Scientist: The target is a DUF4440 domain-containing protein from an Acidobacteriota bacterium. The nanobody covers a face made mostly of strands and loops, with a little helix at one edge. Before we discuss residues, here are the two starting sequences.

Target: MRLSLISMFILLSAVLTQAQTGPCTESAIKQGDLPAADDAFSYMPPYGKPVVGKAATQAANTKSFSGRTNITRSWVGEHRIVSTPSGDMAYEYGTVHMGYDSKEEGGHHEFEAVILSVYKAKDGVCQKVALTMQPLEEQAAH

Starting nanobody: QVQLVESGGGLVQAGGSLRLSCAASGSIIRFFRMGWYRQAPGKQRELVAAITSRGRIKYADSVKGRFTLSRDNAKNTVYLQMNSLKPEDTAVYYCNVSGFGSYWGQGTQVTVSS

Here is the predicted structure of the unmutated complex.
Amino acid sequence: MRLSLISMFILLSAVLTQAQTGPCTESAIKQGDLPAADDAFSYMPPYGKPVVGKAATQAANTKSFSGRTNITRSWVGEHRIVSTPSGDMAYEYGTVHMGYDSKEEGGHHEFEAVILSVYKAKDGVCQKVALTMQPLEEQAAH
Amino acid sequence: QVQLVESGGGLVQAGGSLRLSCAASGSIIRFFRMGWYRQAPGKQRELVAAITSRGRIKYADSVKGRFTLSRDNAKNTVYLQMNSLKPEDTAVYYCNVSGFGSYWGQGTQVTVSS
């Protein structure tokens, strides 16, 4: 019994799709709650030495935003996620608009930054392995 | 990480002038808001003057026309020129650099005698 060319093409496509999906998908990254790798790398203001390690990165972020409330984050303009076909790696970049309130800084403040993040699969879990951030100058007008 | 070095404080008679300086480590000053805050004994810290990354400046009403904030990006330094000083300007003056994080200097004492 011979399969038609159309039937063989459909079967081949289904097999390839199942064999090539890993955890670093666009939808997983868009959810935004992926864990950091144990050896995650960060390079962010004030641009001293890079921060290496999950605990060190978390501590640096906590210190940087200490005393801030009502923190908001939104993508503005371009936002790209590019996954490898196998889902074993991805990178994400774009511009983020951030807002916060601070009593010590006298009210509400905002800034924008370009972010690049890199993700890698480990043990079936997509993890953030690297992040860098470049603040942007304040825009003259909206 | 960020080091802020403040200078220029001291004792001055009312009507006098002082110039405060704040030098920031690294080249972040052009990307961040920077300003001066002050704290008198028993009072909360208050904004004196701030400059945005694009050079817009905001002053507290109590210092408008007397204080001038300026920035030298080549030296990573901001200056506060304080003229027509009054006894109520007496405080510890703090430099602040803010954006992704918030960073404060150790403070410099300004005392204005009558």
């Amino acid at each position: 019994m011979r399969l038609s060319l159309i039937s063989m093409f459909i079967l081949l496509s289904a097999v390839l799709t199942q064999a090539q999906t890993g955890p670093c998908t666009e939808s997983a990254i868009k959810q935004g709650d992926l864990p950091a790798a144990d050896d995650a790398f960060s390079y962010m203001p004030p641009y001293g030495k890079p921060v290496v390690g999950k605990a060190a990165t978390q501590a640096a972020n906590t210190k940087s935003f200490s005393g801030r409330t009502n923190i908001t984050r939104s993508w503005v303009g371009e936002h790209r996620i590019v996954s490898t076909p196998s889902g074993d790696m991805a990178y994400e970049y774009g511009t983020v608009h951030m807002g916060y309130d601070s009593k010590e800084e006298g009210g509400h403040h905002e800034f924008e930054a370009v972010i690049l993040s890199v993700y890698k699969a480990k043990d079936g879990v997509c993890q953030k392995v690297a992040l860098t951030m470049q603040p942007l100058e304040e825009q003259a007008a909206h | 990480q960020v080091q802020l070095v403040e200078s220029g404080g001291g004792l001055v008679q009312a009507g006098g002038s002082l110039r405060l300086s704040c030098a920031a480590s690294g080249s972040i000053i052009r990307f961040f808001r920077m300003g001066w805050y002050r704290q008198a004994p028993g009072k909360q810290r208050e904004l004196v003057a701030a400059i945005t990354s694009r050079g817009r400046i905001k002053y507290a009403d109590s210092v408008k026309g007397r204080f001038t904030l300026s920035r030298d990006n080549a030296k990573n330094t901001v200056y506060l020129q304080m003229n027509s000083l009054k006894p109520e300007d007496t405080a510890v003056y703090y430099c602040n650099v803010s954006g992704f994080g918030s960073y404060w200097g150790q403070g410099t004492q300004v005392t204005v005698s009558s």

What does that face look like?

Colleague: It is mixed. Target residues Met44, Pro45, Phe65, Phe111 and Met133 give a greasy patch, Arg68 brings positive charge, and Glu104, Glu105, Glu112, Glu137 and Glu138 make much of the rest acidic. The binder's Phe100 sits in the greasy patch, its Arg33 pairs with Glu105, and its Ser98 and Gly99 reach Arg68. All of this, outcomes included, is what a structure prediction model expects; nothing was measured, and real binding may differ.

Scientist: Trial 1 has four mutations: leucine in place of Ile28, glutamate in place of Ser53, arginine in place of Gly101 and proline in place of Tyr103. Ile28 and Tyr103 make only light contact, Ser53 hydrogen-bonds to the backbone of target Glu138, and Gly101 uses its own backbone to reach target Arg68. Do they improve complementarity at the interface?

Colleague: No, binding is predicted to worsen, and by a lot. The baseline stays. The model settles on no placement, so there are no new contacts to read. Two of the changes may set like charges together, glutamate near Glu138 and arginine near Arg68, but the four can't be separated.

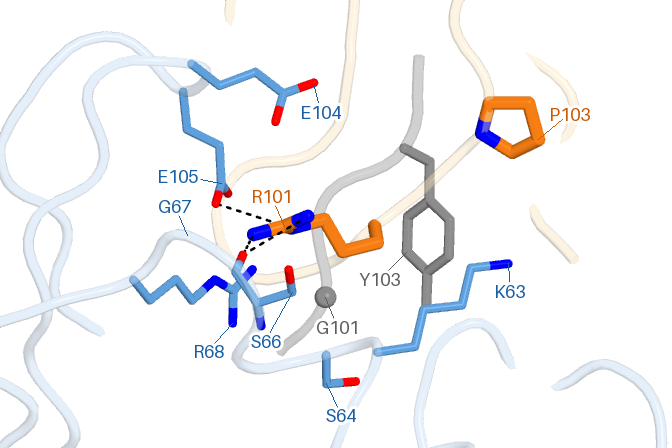
Arginine in place of Gly101 and proline in place of Tyr103, with old side chains gray, new ones orange and target residues, including Arg68 and Glu105, blue. In every panel, a dashed line is a polar contact in that particular model; the discussion ignores those that don't recur across predictions.

Scientist: Thinking about lysine in place of Arg33 for trial 2. The arginine forms a salt bridge with target Glu105 and hydrogen bonds with Tyr100 and His109. Worth it?

Colleague: Probably not; binding is predicted to fall, so Arg33 stays. No reliable pose comes back. Lysine keeps the charge but lacks arginine's broad, flat hydrogen-bonding group, which may be the difference.

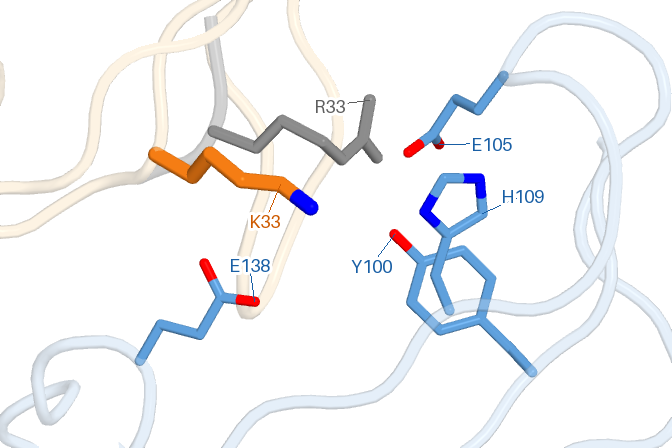
Lysine in place of Arg33, near target residues Tyr100, Glu105 and His109.

Scientist: Trial 3 puts glycine in place of Arg30, lysine in place of Arg56, proline in place of Ser98 and alanine in place of Gly101. Ser98 hydrogen-bonds to target Arg68, Tyr100 and Glu105, and Gly101 to Arg68 through its backbone. Arg30 only grazes Glu137, and Arg56 has no steady contact. Would the binder bind better or worse?

Colleague: Much worse, according to the prediction, and the baseline is unchanged. The new contacts can't be read, as the docking is unresolved. Proline's side chain can't replace serine's hydrogen bonds, a likely part of the loss, though the others may contribute.

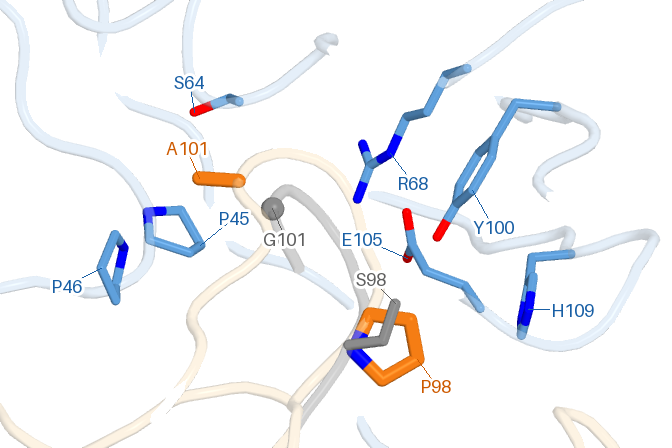
Proline in place of Ser98 and alanine in place of Gly101, near target residues Arg68, Tyr100 and Glu105.

Scientist: Trial 4 is a single mutation, proline in place of Ser102, which lightly touches target Ser64, Arg68 and Glu105. Does it improve or worsen binding?

Colleague: It worsens it, by a large predicted margin, so Ser102 is kept. The model no longer finds a dependable pose. Such light contacts don't explain so big a drop.

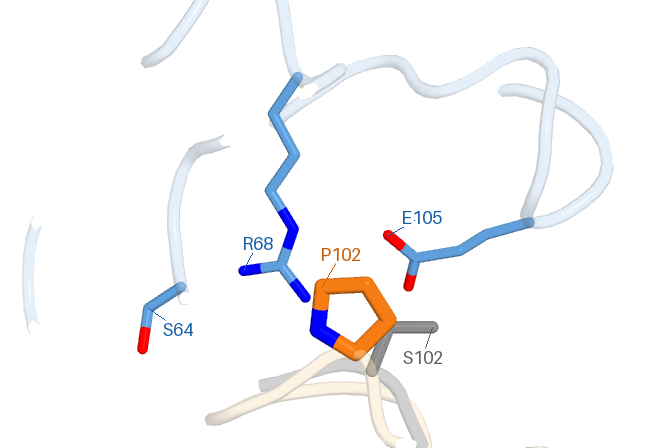
Proline in place of Ser102, near target residues Ser64, Arg68 and Glu105.

Scientist: Trial 5 moves one residue back: proline in place of Gly101, whose backbone hydrogen-bonds to target Arg68. How does it compare with the baseline?

Colleague: It probably outperforms it; the predicted gain is clear, and Pro101 is carried forward. The proline packs on target Lys63 and Ser64, perhaps because it has nonpolar surface that glycine lacks. The pose also shifts: binder Ile29 and Arg30 now pack on Tyr47, while Arg33 loses its bond to Tyr100.

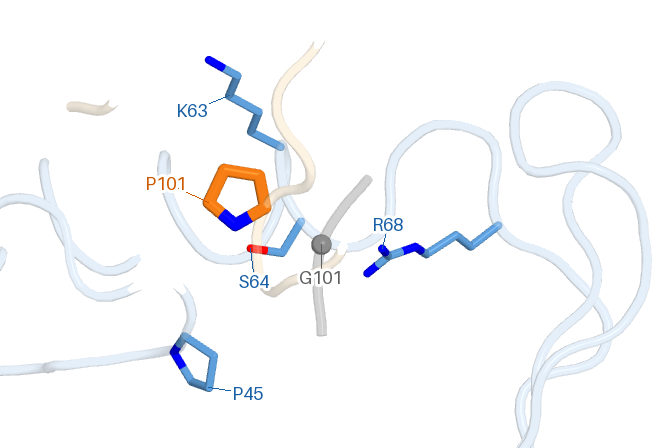
Proline in place of Gly101, near target residues Lys63, Ser64 and Arg68.

Scientist: Trial 6 is leucine in place of Phe100. The phenylalanine packs on target Met44, Ser64, Phe65, Phe111 and Met133, and its backbone bonds to Pro45 and Ser64. What happens to binding?

Colleague: It likely goes down, a plain loss, so Phe100 remains. Leucine keeps the backbone bonds and most of the packing but no longer reaches Phe111. A smaller side chain without a ring probably fills this patch less well.

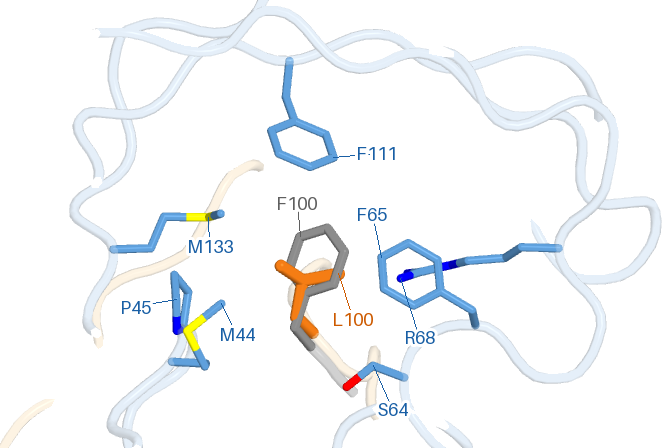
Leucine in place of Phe100, near target residues Met44, Phe65, Phe111 and Met133.

Scientist: Trial 7 combines tyrosine in place of Ile28, phenylalanine in place of Ile29, arginine in place of Thr52 and tryptophan in place of Ser102. In the current pose Ile29 packs on target Tyr47 and Ser102 hydrogen-bonds to Arg68 and Glu105; Ile28 and Thr52 touch little. Do these improve complementarity?

Colleague: No, binding is predicted to worsen greatly, and none is kept. No trustworthy pose emerges. Tryptophan is far bulkier than serine and may not fit there, but the set doesn't isolate it.

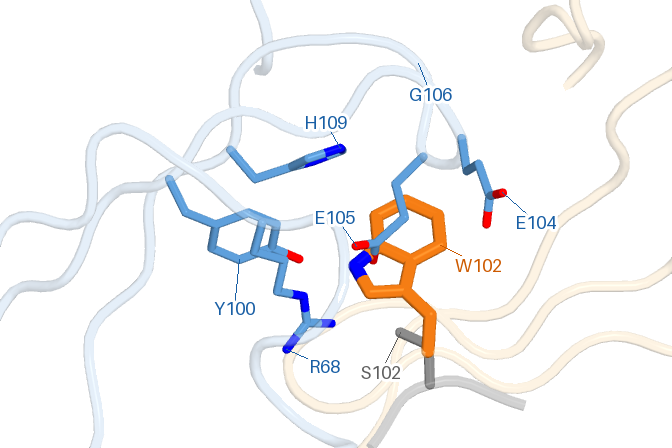
Tryptophan in place of Ser102, laid onto the earlier design's pose, near target residues Arg68, Tyr100 and Glu105.

Scientist: For trial 8, I'm considering histidine in place of Ser27, methionine in place of Phe31, leucine in place of Arg33 and arginine in place of Thr52. Arg33 now forms salt bridges with target Glu105 and Glu138 and a hydrogen bond with His109; the other three touch lightly. Worth it?

Colleague: Probably not; a plain fall is predicted, and the baseline holds. The pose shifts. Leu33 packs on target Phe111 and Pro135, while Arg52 gains a hydrogen bond to the backbone of His108 and packs on Glu110. That may not repay the lost salt bridges, since leucine has no charge to offer the glutamates.

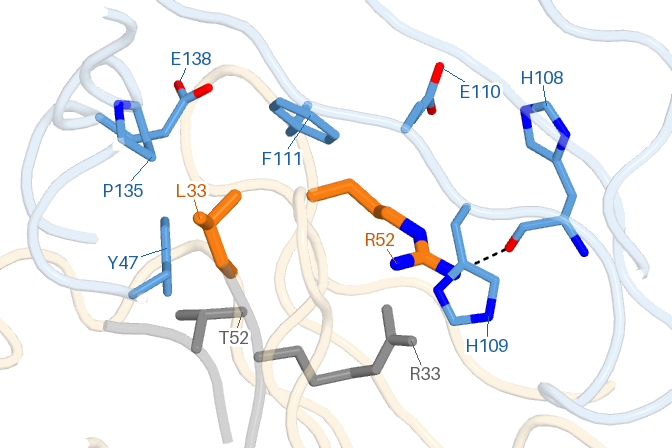
Leucine in place of Arg33 and arginine in place of Thr52, near target residues His108, Glu110, Phe111 and Pro135.

Scientist: Trial 9 has methionine in place of Arg30, tyrosine in place of Phe32, histidine in place of Thr52 and asparagine in place of Pro101. Arg30 packs on target Tyr47 and Pro135, Phe32 on Pro45, Phe111, Met133, Pro135 and Glu138, and Pro101 on Lys63 and Ser64. Thr52 grazes Glu138. Better or worse?

Colleague: Worse, apparently, and by a wide predicted margin; nothing is adopted. The binder's position is left uncertain. Tyrosine would bring a polar hydroxyl to a mostly nonpolar site, one possible cause among four.

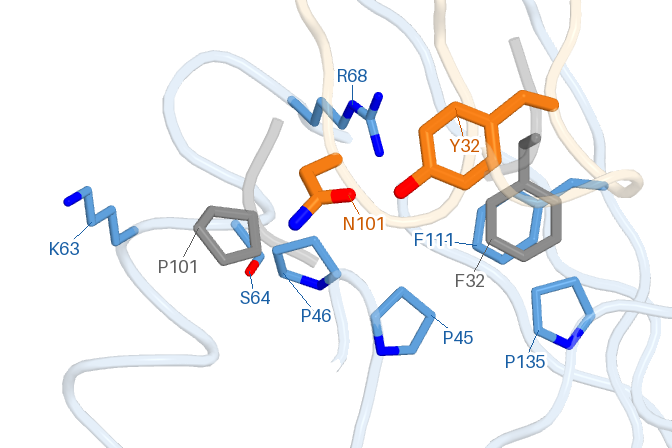
Tyrosine in place of Phe32 and asparagine in place of Pro101, near target residues Pro45, Lys63, Ser64 and Phe111.

Scientist: Trial 10 tests leucine in place of Ile28, phenylalanine in place of Thr52, leucine in place of Pro101 and serine in place of Tyr103. Pro101 packs on target Lys63 and Ser64, and Tyr103 on Pro46; Ile28 and Thr52 make slight contact. Does this improve or worsen binding?

Colleague: It worsens it, with a large predicted loss, and the baseline stands. Again the pose is unresolved. Serine can't supply the tyrosine ring that covers Pro46, which may matter, though the blame can't be divided.

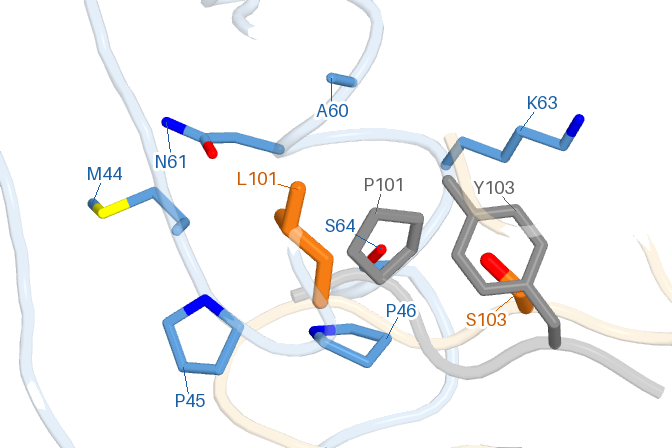
Leucine in place of Pro101 and serine in place of Tyr103, near target residues Pro46, Lys63 and Ser64.

Scientist: Trial 11 is phenylalanine in place of Ile28, histidine in place of Arg33, histidine in place of Arg56 and methionine in place of Phe100. Ile28 grazes target Pro46. Arg33 has its salt bridges to Glu105 and Glu138, Arg56 has one to Glu137, and Phe100 fills the greasy patch. How does this compare with the baseline?

Colleague: It probably outperforms it, by a large predicted margin, and all four are carried forward. Phe28 packs on target Tyr47, His33 hydrogen-bonds to Glu105 and His109, and Met100 still packs on Met44, Ser64 and Phe65. His56 touches nothing steadily. In the shifted pose, binder Arg30 gains a salt bridge with Glu137. The larger, aromatic Phe28 may help against Tyr47, but the gain belongs to the group.

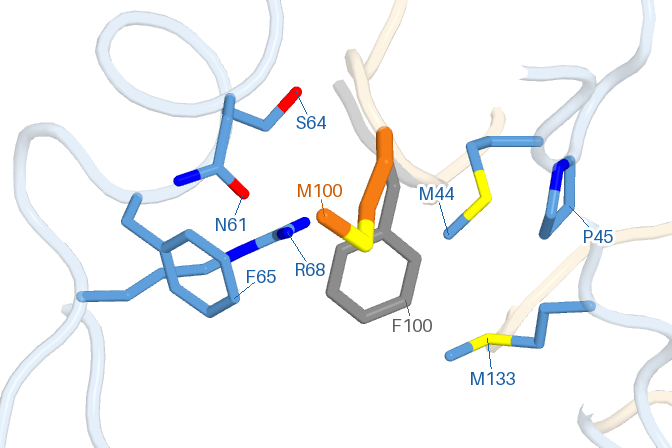
Methionine in place of Phe100, near target residues Met44, Pro45, Ser64 and Phe65.

Scientist: Trial 12 returns isoleucine in place of Phe28 and arginine in place of His33, and adds serine in place of Arg30 and tyrosine in place of Phe32. Phe28 packs on target Tyr47, His33 bonds to Glu105 and His109, Arg30 pairs with Glu137, and Phe32 packs on Pro45, Arg68, Tyr100, Phe111, Met133 and Pro135. What happens to binding?

Colleague: It likely goes down, and far down, so the baseline is untouched. The prediction gives no clear pose. Serine has no charge to pair with Glu137, which could account for part of it.

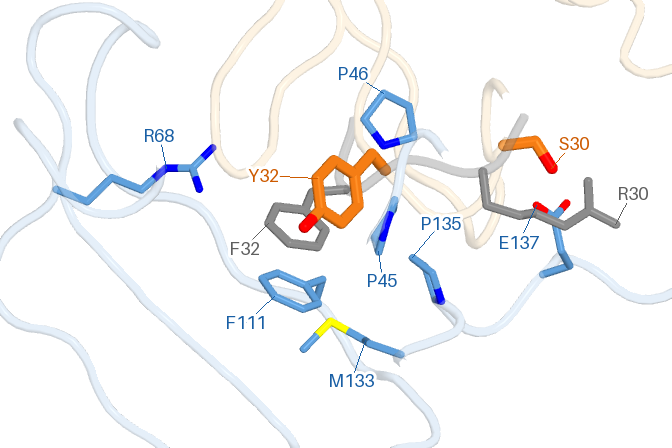
Tyrosine in place of Phe32 and serine in place of Arg30, laid onto the earlier design's pose, near target residues Phe111, Met133, Pro135 and Glu137.

Scientist: Trial 13 puts serine in place of Ile29, leucine in place of Arg30, arginine in place of His33 and valine in place of Ser98. Ile29 packs on target Pro46, Arg30 pairs with Glu137, His33 bonds to Glu105 and His109, and Ser98 to Arg68, Tyr100 and Glu105. Does that improve complementarity?

Colleague: No, binding is predicted to worsen sharply, and all four are dropped. Once more the model can't place the binder. Valine's side chain can't hydrogen-bond as serine's does, a plausible contributor.

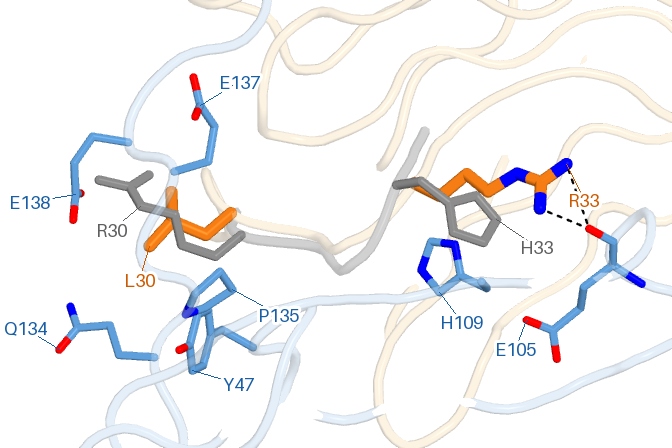
Leucine in place of Arg30 and arginine in place of His33, near target residues Tyr47, Glu105, His109 and Glu137.

Scientist: For trial 14, take isoleucine in place of Phe32, alanine in place of Gly55, serine in place of Val97 and threonine in place of Ser98. Phe32 and Ser98 keep the contacts just described, Val97 packs on target Pro46, and Gly55 barely reaches Glu138. Worth it?

Colleague: Probably not; binding is predicted to fall, a plain loss, and the baseline stays. The binder docks differently. Ile32 packs on target Leu136, Glu137 and Glu138, and Thr98 on Tyr100 and Phe111 with a hydrogen bond to His109. Ala55 and Ser97 hold nothing steady. Isoleucine has no ring to fill Phe32's old site, which may be part of the reason.

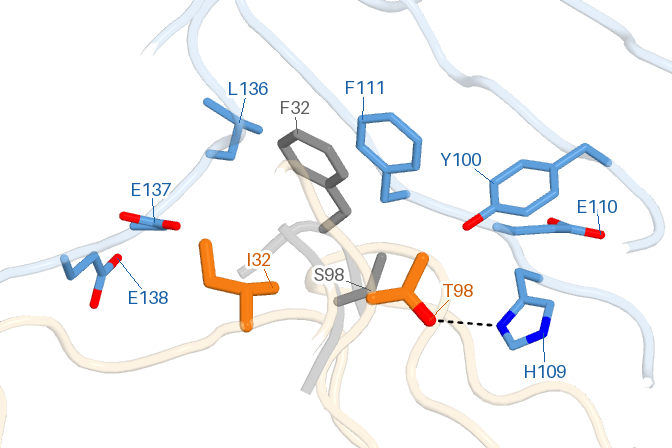
Isoleucine in place of Phe32 and threonine in place of Ser98, with the old binder laid onto the new pose, near target residues Tyr100, His109, Phe111 and Leu136.

Scientist: Trial 15 is aspartate in place of Arg54, arginine in place of Lys58, leucine in place of Val97 and glutamate in place of Tyr103. Arg54 forms a salt bridge with target Glu112, Lys58 hydrogen-bonds to the backbone of His108, and Val97 and Tyr103 pack on Pro46. Better or worse?

Colleague: Much worse, by the prediction, and no change is kept. No firm pose is found. Aspartate would put negative charge beside Glu112 and Glu137, a likely problem, though three other changes came with it.

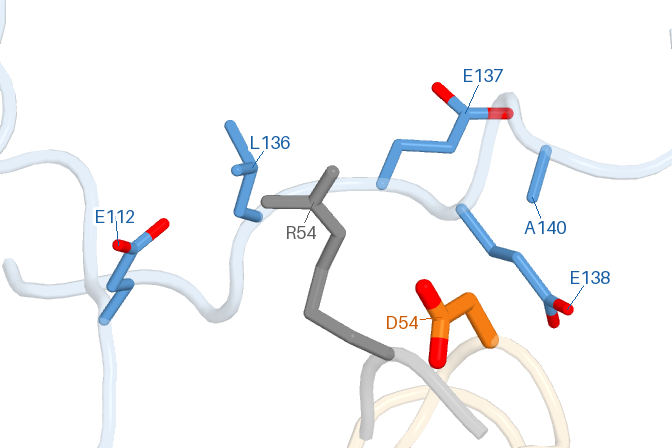
Aspartate in place of Arg54, near target residues Glu112, Leu136 and Glu137.

Scientist: Trial 16 is aspartate in place of Gly99, whose backbone hydrogen-bonds to target Arg68. Does it improve or worsen binding?

Colleague: It worsens it, with a large predicted loss, so Gly99 remains. The pose can't be trusted. Aspartate's charge should suit Arg68, so charge alone doesn't explain this; perhaps there is no room for a side chain.

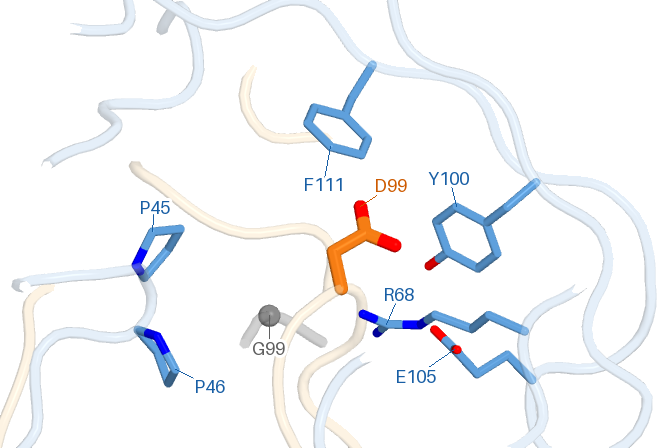
Aspartate in place of Gly99, laid onto the earlier design's pose, near target residues Pro45, Arg68, Tyr100 and Glu105.

Scientist: Which design stands best overall?

Colleague: The one from trial 11, predicted to be far better than the start. It carries Phe28, His33, His56, Met100 and Pro101.

Final nanobody: QVQLVESGGGLVQAGGSLRLSCAASGSFIRFFHMGWYRQAPGKQRELVAAITSRGHIKYADSVKGRFTLSRDNAKNTVYLQMNSLKPEDTAVYYCNVSGMPSYWGQGTQVTVSS

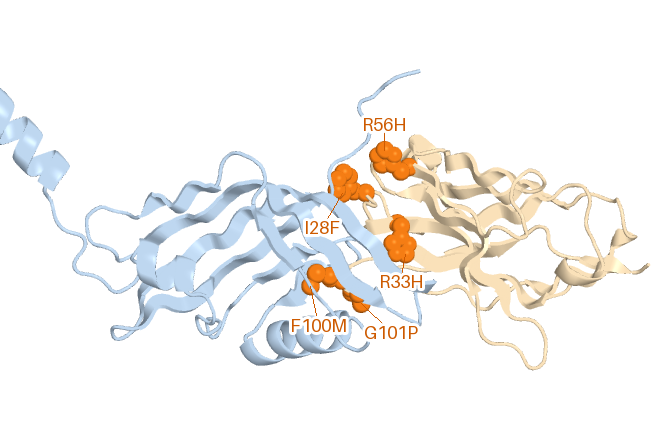
The whole final complex, target pale blue and binder pale orange, with the side chains that differ from the start as orange spheres.

Scientist: So what does this target want from a binder?

Colleague: The predictions favor a compact third loop against target Arg68 and the greasy patch. Gly99 and Ser102 are best left alone: aspartate at 99 and proline at 102 each fail singly. Ser98 should probably keep its small hydrogen-bonding side chain, since proline, valine and threonine all lose there, though always in company. Proline at 101 helps by itself. Position 100 needs a nonpolar side chain that fills the patch; phenylalanine beats leucine directly, and methionine works within the winning group.

Around that loop, Phe32 wants to stay a large, nonpolar ring, and Val97 and Tyr103 cover Pro46. Facing the glutamates, arginine suits 30 and 54, and acidic side chains look risky. Position 33 needs a partner for Glu105: arginine beats lysine directly, and histidine serves in the best design. Evidence for 30, 32, 54, 97 and 103 comes only from combined changes, so those lessons are tentative.